Let's begin with the surface our binder covered on PF2053, an uncharacterized helix-turn-helix transcriptional regulator from Pyrococcus furiosus. It was a stretch of helices and loops rich in arginine and lysine, with hydrophobic side chains lying among the charges.

Here is the target: MRRMDKVDLQLIKILSQNSRLTYRELAEMLGTTRQRVARKVDKLKKLGIIRKFTIIPNLEKLNYMYAILLIKVKATENIYQVAKVLKDHEDVKILELGVGKYNIIAHVLVPKDIKKAQEKVNDVIKEINGIEDLEVEFVSDIPKFELL

And here is the starting minibinder, 88 residues long: GLSPEQEERIRILDEEIDAINAVLEVYDDEYLDEDDLNRPGAPLAPGNTPPEIQAEIAALDDRDDALDDRIADAMTDEQFLRKFLFGQ

This is the structural model for those sequences.
Amino acid sequence: MRRMDKVDLQLIKILSQNSRLTYRELAEMLGTTRQRVARKVDKLKKLGIIRKFTIIPNLEKLNYMYAILLIKVKATENIYQVAKVLKDHEDVKILELGVGKYNIIAHVLVPKDIKKAQEKVNDVIKEINGIEDLEVEFVSDIPKFELL
Amino acid sequence: GLSPEQEERIRILDEEIDAINAVLEVYDDEYLDEDDLNRPGAPLAPGNTPPEIQAEIAALDDRDDALDDRIADAMTDEQFLRKFLFGQ
């Protein structure tokens, strides 16, 4: 049984491109009512399909960048405990768990000043036990950012 | 894409949905704040809908939901996502 209907999917698509539309505008675009749109948005939030409403700032214009940590955790280490340490770290803004050569990918918010950026990366790395392999990549620009 | 038979079935179901939404739109216009500019991230401003009208709206919403389920059931999950999430 499907948890989402066509209006739910259309809402997700539209809101992923522009979430500043009013309920009236969304209702008109979807051929439905403001009350139905509001109910479906609330449902999508409660289901965790819509995680949050926020902005995508341009980090380069703020003189910040990401340092991407590609981490292989030793098989003897509890990967979920390592992930929790990173998830709770203030400077880790994106945390991804996966399979492959690396099983944790962390995006650390760092200033563009390379010396300060390296200090911040080192501070994050110090909190992790059981690293088998580590690569650090600095992201100089994000020319495209779309999630859908 | 969808076959012609799938497209026709969906068109008929959408006509039924349009009829229900026309009634719901009258209730939107009658009982909700005309100047409400709220958007997702904030709730719709509460209106002044009488309880008996709230009950009718809920029943019409349920009928809309059932029709939308029938639309989703008229195609595969892949066709459904392609059409309504990816615009294909």
């Amino acid at each position: 049984m499907r948890r989402m209907d066509k209006v739910d999917l259309q809402l997700i698509k539209i809101l992923s491109q522009n979430s500043r539309l009013t309920y009236r505008e969304l209702a008109e675009m979807l051929g439905t009512t403001r009350q139905r749109v509001a109910r479906k948005v609330d449902k999508l939030k409660k289901l965790g399909i819509i995680r949050k409403f926020t902005i995508i700032p341009n980090l380069e214009k703020l003189n910040y960048m990401y340092a991407i940590l590609l981490i292989k955790v030793k098989a003897t280490e509890n990967i979920y405990q390592v992930a929790k340490v990173l998830k709770d770290h203030e400077d880790v803004k994106i945390l991804e768990l996966g399979v492959g050569k690396y099983n944790i990918i962390a995006h650390v918010l760092v200033p563009k000043d390379i010396k300060k950026a390296q200090e911040k990366v080192n501070d994050v790395i110090k909190e992790i036990n059981g690293i088998e392999d580590l690569e650090v990549e600095f992201v100089s620009d994000i020319p495209k950012f779309e999630l859908l | 894409g969808l076959s012609p038979e799938q497209e026709e079935r969906i068109r008929i179901l959408d006509e039924e949905i349009d009829a229900i939404n026309a009634v719901l739109e009258v209730y939107d216009d009658e009982y909700l704040d005309e100047d409400d500019l709220n958007r997702p991230g904030a709730p719709l401003a509460p209106g002044n809908t009488p309880p008996e009208i709230q009950a009718e709206i809920a029943a019409l919403d349920d009928r809309d939901d059932a029709l939308d389920d029938r639309i989703a059931d008229a195609m595969t999950d892949e066709q459904f996502l392609r059409k309504f999430l990816f615009g294909q």

The binder's first helix ran past target Gly31 to Gln35, and a long loop then wrapped around target Tyr23. Its second helix presented aspartates to target Arg36 and Arg39, and its third lay over target Leu9.

We'll compare each design with the template, meaning the best design up to that point. All structures and outcomes were computed, and none was confirmed by experiment.

## Design 1: Phe84Tyr

The Phe84Tyr mutation boosted predicted affinity for the target, and this design became the template. In the binder's third helix, both the old ring and the new rested against target Lys6, Leu9 and Gln10. Tyrosine's hydroxyl may have suited the polar rim of that patch while its ring still covered the leucine, but the unchanged contacts did not explain the gain.

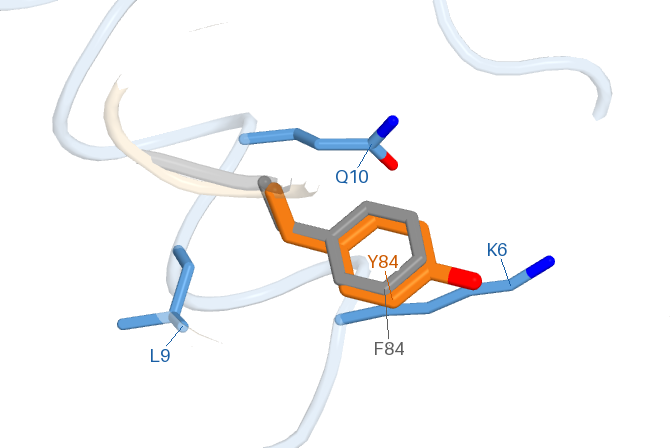
Phe84Tyr, with the old side chain in gray, the new one in orange, and target Lys6, Leu9 and Gln10 in blue. Throughout, dashed lines are the polar contacts of just the one model drawn; the text counts only contacts that most of the models share.

## Design 2: Leu44Trp

Following Leu44Trp, the binder was predicted to bind more weakly, so the template kept its leucine. From the binder's loop, that leucine had nestled among target Tyr23, Arg34, Gln35 and Ala38. Tryptophan reached only Gln35 and Ala38, and binder Asn21 and Asp28 lost hydrogen bonds as the first helix's contacts shifted. The larger ring probably fitted this hollow poorly and disturbed its neighbors.

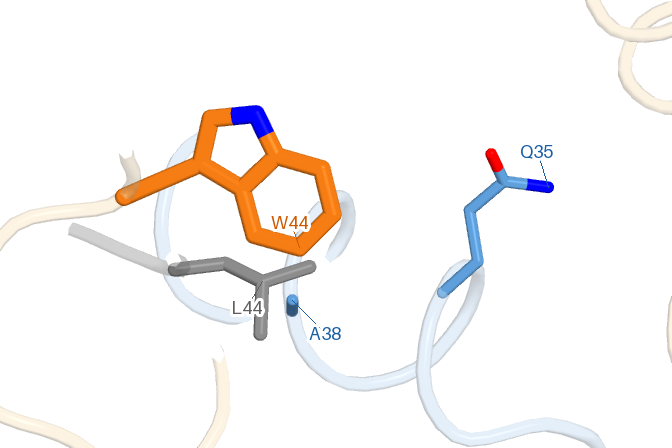
Leu44Trp beside target Gln35 and Ala38, with the old binder laid onto the new pose.

## Design 3: Asp33Tyr, Phe80Arg, Tyr84Gln

When the binder took on Asp33Tyr, Phe80Arg and Tyr84Gln, its modelled engagement was severely impaired, and the set was dropped. Binder Asp33, in the loop, had hydrogen-bonded through its backbone to target Arg34, while both third-helix rings had covered target Lys6 and Leu9. The variant could not be placed reliably, leaving no new contacts to read. Polar replacements for those rings plausibly removed useful packing, though we can't divide the blame.

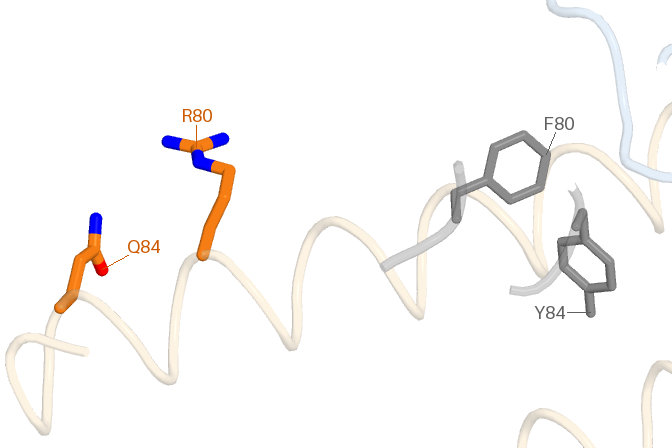
Phe80Arg and Tyr84Gln, with the old binder superimposed on the new pose and no target residues drawn.

## Design 4: Asp64Leu

The model said Asp64Leu left the interface about as strong as before, and the template stayed unchanged. In the binder's second helix, aspartate had both touched target Arg36 and formed a salt bridge with it. Leucine kept the contact without the charge. That bridge seemed dispensable, perhaps because binder Asp61, Asp65 and Asp68 also paired with the same arginine.

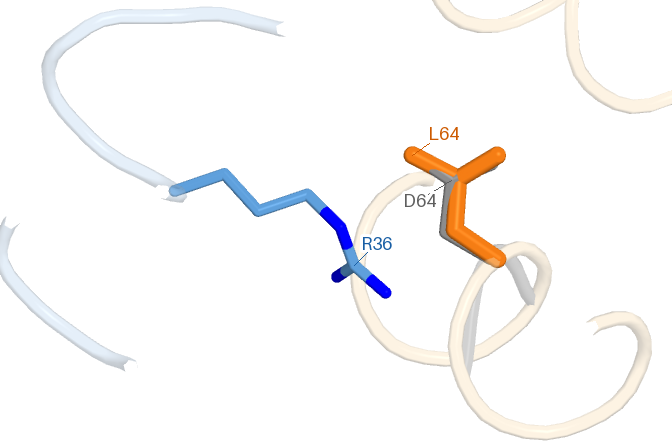
Asp64Leu next to target Arg36.

## Design 5: Tyr84Lys

The Tyr84Lys mutation badly compromised predicted affinity and was not kept. Tyrosine had lain against target Lys6, Leu9 and Gln10, whereas lysine yielded no trustworthy arrangement of the complex. Here a single mutation isolated the position. A flexible, positive side chain was presumably a poor substitute for a broad ring, especially beside the target's own Lys6.

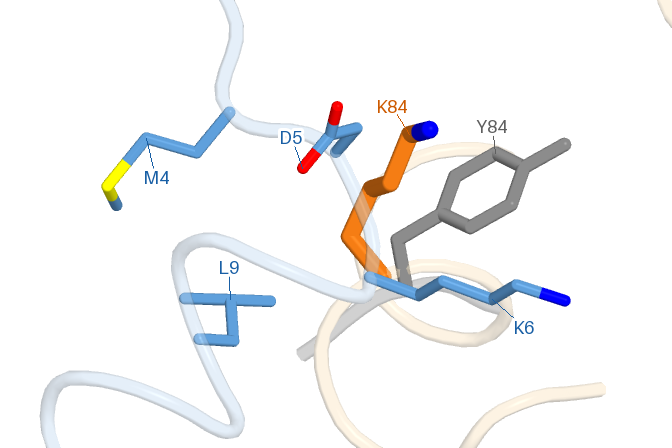
Tyr84Lys with target Met4, Asp5, Lys6 and Leu9, the old binder overlaid on the new pose.

## Design 6: Arg39Met, Asp61Trp, Asp64Tyr

After Arg39Met, Asp61Trp and Asp64Tyr, the binder was expected to bind far more weakly, and the template stood. The binder's Arg39, in the loop, had hydrogen-bonded to the backbone of target Arg20. Both second-helix aspartates had paired with target Arg36, and Asp61 also with the target's Arg39. The new geometry was too uncertain to interpret. Trading two acids for bulky rings may have been too much for this basic patch, but the loop mutation could also have contributed.

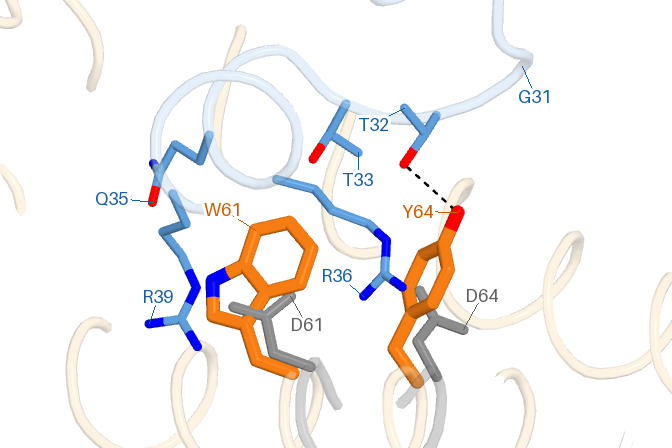
Asp61Trp and Asp64Tyr near target Thr33, Gln35, Arg36 and Arg39.

## Design 7: Asp35Trp, Ile57Leu, Ala72Trp

With Asp35Trp, Ile57Leu and Ala72Trp, predicted engagement fell sharply, and none was carried forward. Binder Asp35, in the loop, and Ala72, in the second helix, had made no consistent contact, while Ile57 in that helix had only grazed target Gln35. The variant had no dependable placement, and the old contacts offered no explanation. Evidently, positions that hardly touched the target were not automatically safe to change.

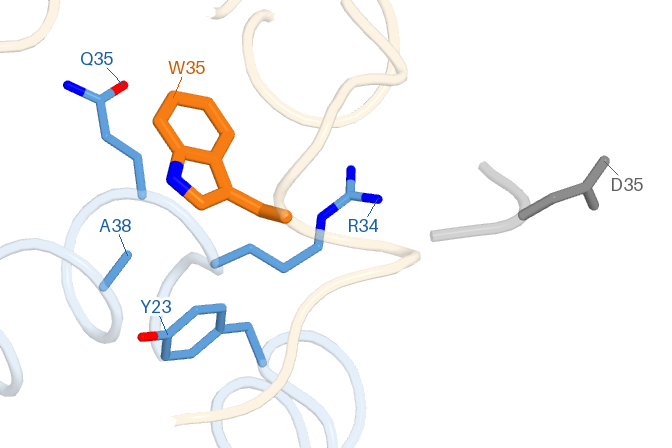
Asp35Trp with target Tyr23, Arg34, Gln35 and Ala38, the old binder laid onto the new pose.

## Design 8: Glu34Ala, Ala74Val, Phe80Leu

According to the model, Glu34Ala, Ala74Val and Phe80Leu slightly strengthened the interface, and all three entered the template. Binder loop residue 34 kept its hydrogen bond to target Arg24, which came from the backbone and needed no glutamate. Binder residue 74, in the second helix, still had no stable partner. In the third helix, Leu80 stayed on target Lys6 and Leu9 but let go of Asp5. A smaller hydrophobic residue apparently sufficed there, though the source of the gain remained unclear.

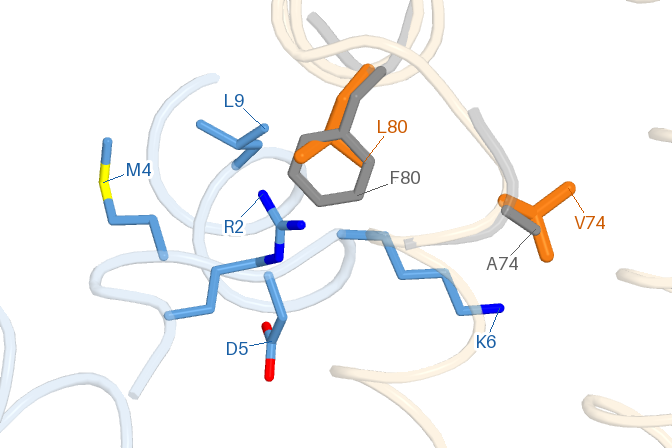
Phe80Leu and Ala74Val with target Arg2, Met4, Asp5, Lys6 and Leu9.

## Design 9: Leu32Gly

The Leu32Gly mutation reduced computed affinity, so leucine stayed. Early in the binder's loop, it had leaned on target Arg34 and Gln35, whereas glycine scarcely reached Arg34. The backbones of binder Asp33 and Ala34 also lost their hydrogen bonds to target Arg34 and Arg24, respectively. Glycine removes a side chain and frees the backbone, so it likely cost both packing and loop order.

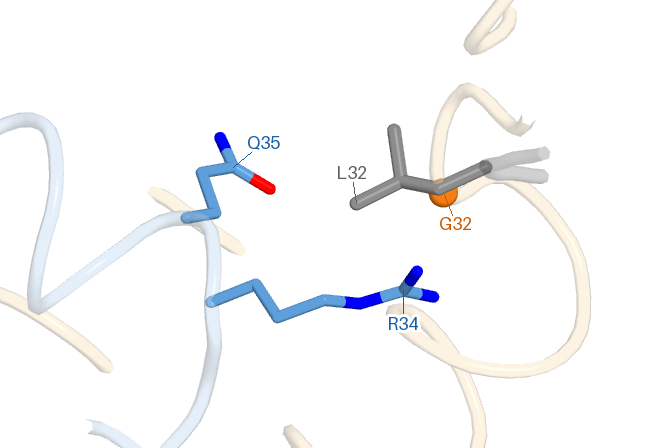
Leu32Gly beside target Arg34 and Gln35.

## Design 10: Asn38Ser

Following Asn38Ser, the binder was predicted to bind more strongly, giving us a new template. At this loop position, both residues touched target Tyr23 and made a backbone-to-backbone hydrogen bond with it. The compact serine may have accommodated that close approach more easily, although the contacts themselves showed no difference.

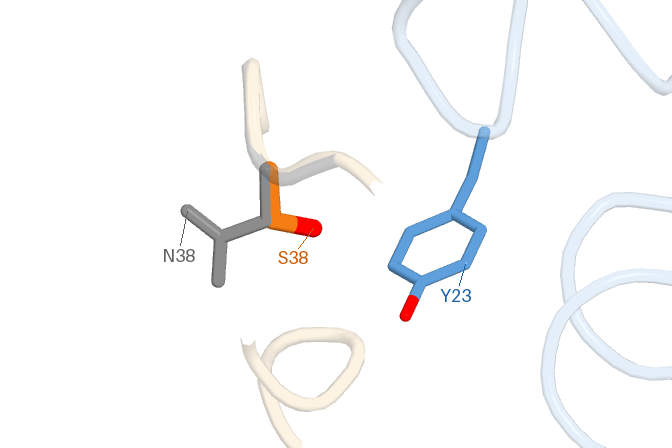
Asn38Ser next to target Tyr23.

## Design 11: Leu44Phe, Ala72Glu, Asp73Gln

Once the binder took on Leu44Phe, Ala72Glu and Asp73Gln, its predicted engagement was greatly impaired, and the design was set aside. In the loop, Phe44 retained all of leucine's partners. In the second helix, Glu72 gained a salt bridge to target Arg3, while residue 73 still made no lasting contact. Elsewhere, however, binder Pro40 lost target Leu15, and binder Ala34 lost its bond to target Arg24. The loop may have shifted, and a new salt bridge was clearly no guarantee of improvement.

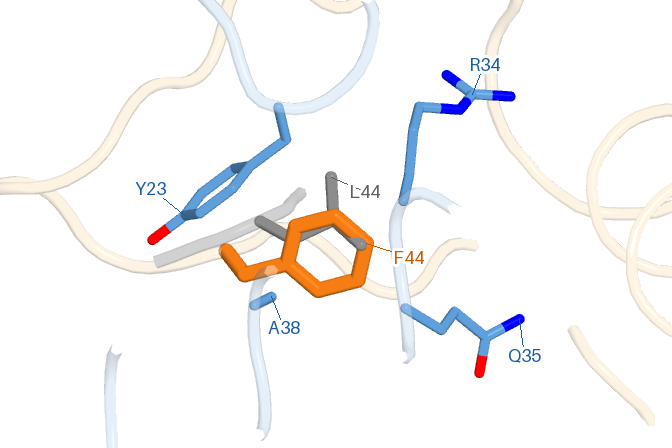
Leu44Phe among target Tyr23, Arg34, Gln35 and Ala38.

## Design 12: Leu32Gln, Ser38Val, Arg39Ala

The model said Leu32Gln, Ser38Val and Arg39Ala, all in the loop, greatly weakened the interface, so the template held. Gln32 replaced leucine's packing with a hydrogen bond to target Arg34, and Val38 kept serine's contacts with target Tyr23. Ala39 still touched target Arg20, but lost the bond to its backbone and the contact with target Thr22. The losses at binder positions 32 and 39 looked the likelier causes, though neither mutation was tested alone.

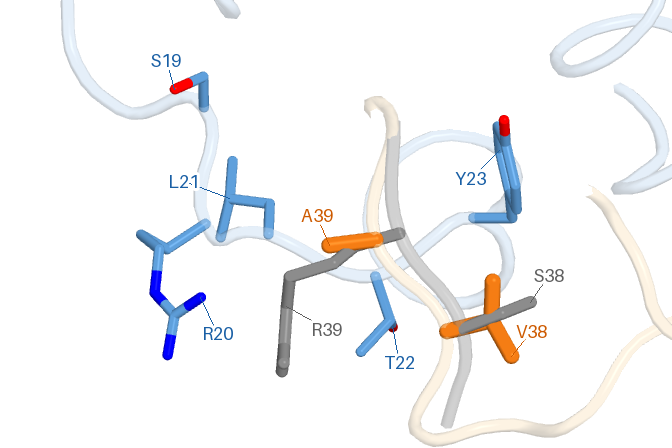
Arg39Ala and Ser38Val along target Ser19 through Tyr23.

## Design 13: Glu25Ile, Leu37Asp, Ala42Glu

Together, Glu25Ile, Leu37Asp and Ala42Glu raised predicted affinity and joined the template. In the first helix, Glu25 had only brushed target Thr33, whereas isoleucine settled against Thr32. In the loop, residue 37 still skimmed target Thr22, and residue 42 kept its backbone hydrogen bond to target Tyr23. The new packing, or extra loop acidity near a basic surface, may have outweighed the loss of binder Asp61's salt bridge to target Arg39.

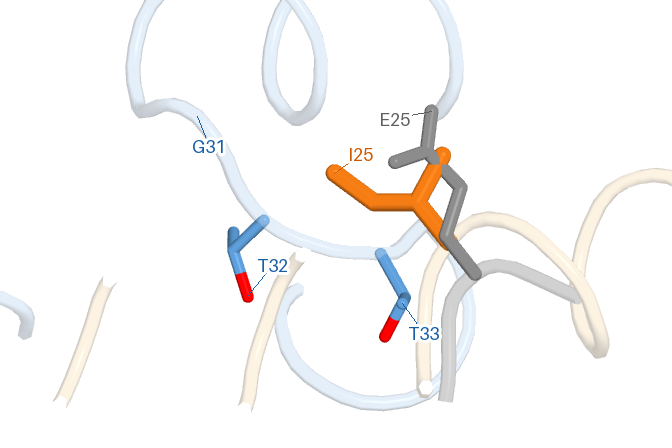
Glu25Ile beside target Gly31, Thr32 and Thr33.

## Design 14: Ile25Gln, Leu44Phe, Asp64Gly

After Ile25Gln, Leu44Phe and Asp64Gly, modelled binding was slightly weaker, and the template was retained. The binder's Gln25 met target Thr33 instead of Thr32, and Gly64 hardly reached target Arg36. Phe44 again kept leucine's partners, although nearby binder Glu42 lost its bond to target Tyr23. Notice how mild this was beside design 11, which suggested that Leu44Phe alone did not account for that large drop.

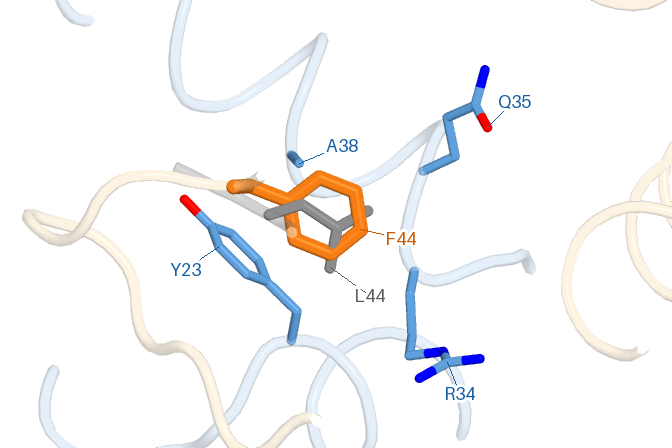
Leu44Phe with target Tyr23, Arg34, Gln35 and Ala38.

## Design 15: Asp29Asn, Asp64Leu, Leu81Val

When the binder took on Asp29Asn, Asp64Leu and Leu81Val, its predicted engagement was slightly enhanced, and all three were kept. First-helix residue 29 remained at the fringe of target Arg34, and third-helix residue 81 stayed on target Leu9. Leu64 again touched target Arg36 without the salt bridge. Meanwhile, binder Asp61 regained its bridge to target Arg39, and binder Leu85 reached target Leu9. Since Asp64Leu alone had been neutral, the small gain may have depended on its companions or the newer template.

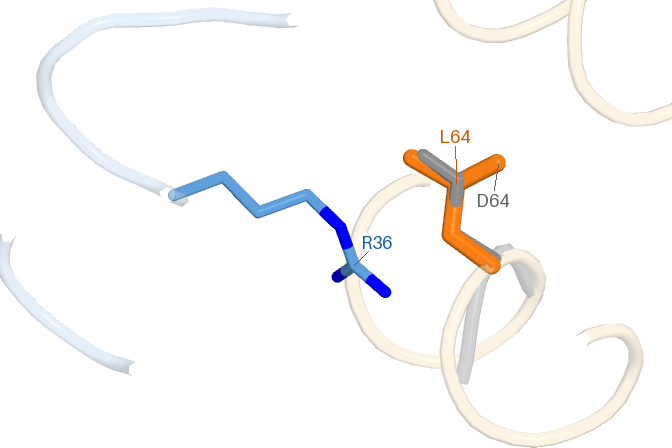
Asp64Leu beside target Arg36.

## What the predictions favored

Design 15 was the best overall, ranking far above the start with a confidently predicted interface. It carried Glu25Ile, Asp29Asn, Glu34Ala, Leu37Asp, Asn38Ser, Ala42Glu, Asp64Leu, Ala74Val, Phe80Leu, Leu81Val and Phe84Tyr.

Here is its sequence: GLSPEQEERIRILDEEIDAINAVLIVYDNEYLDADDDSRPGEPLAPGNTPPEIQAEIAALDDRLDALDDRIADVMTDEQLVRKYLFGQ

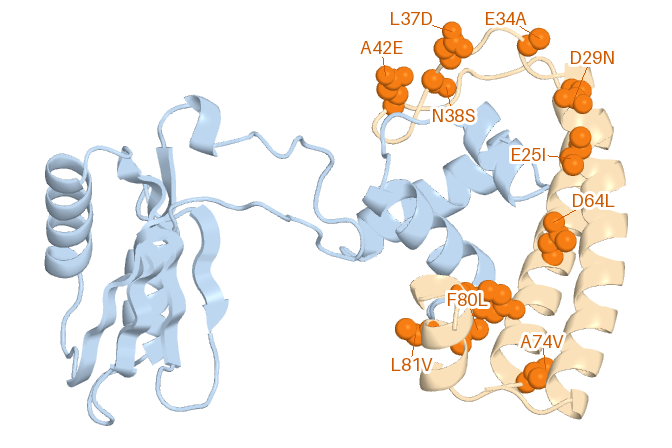
The whole final complex, with the target in pale blue, the binder in pale orange, and side chains that differ from the start as orange spheres.

So what did this target want? Around target Leu9, the predictions favored hydrophobic side chains at binder positions 80, 81 and 85, with an aromatic ring, preferably tyrosine, at 84. Around target Tyr23 and Arg34, they favored a loop with leucines at 32 and 44 and a small serine at 38, while binder Arg39 and Pro40 stayed in every template. Facing the target's arginines, the best design kept aspartates at 28, 61, 65 and 68, though none was tested alone, and position 64 could do without its charge.

The predictions argued against lysine at binder position 84, tryptophan at 44 and glycine at 32. More tentatively, because those mutations came in groups, they also discouraged shortening binder Arg39 or putting bulky rings in place of the aspartates facing target Arg36.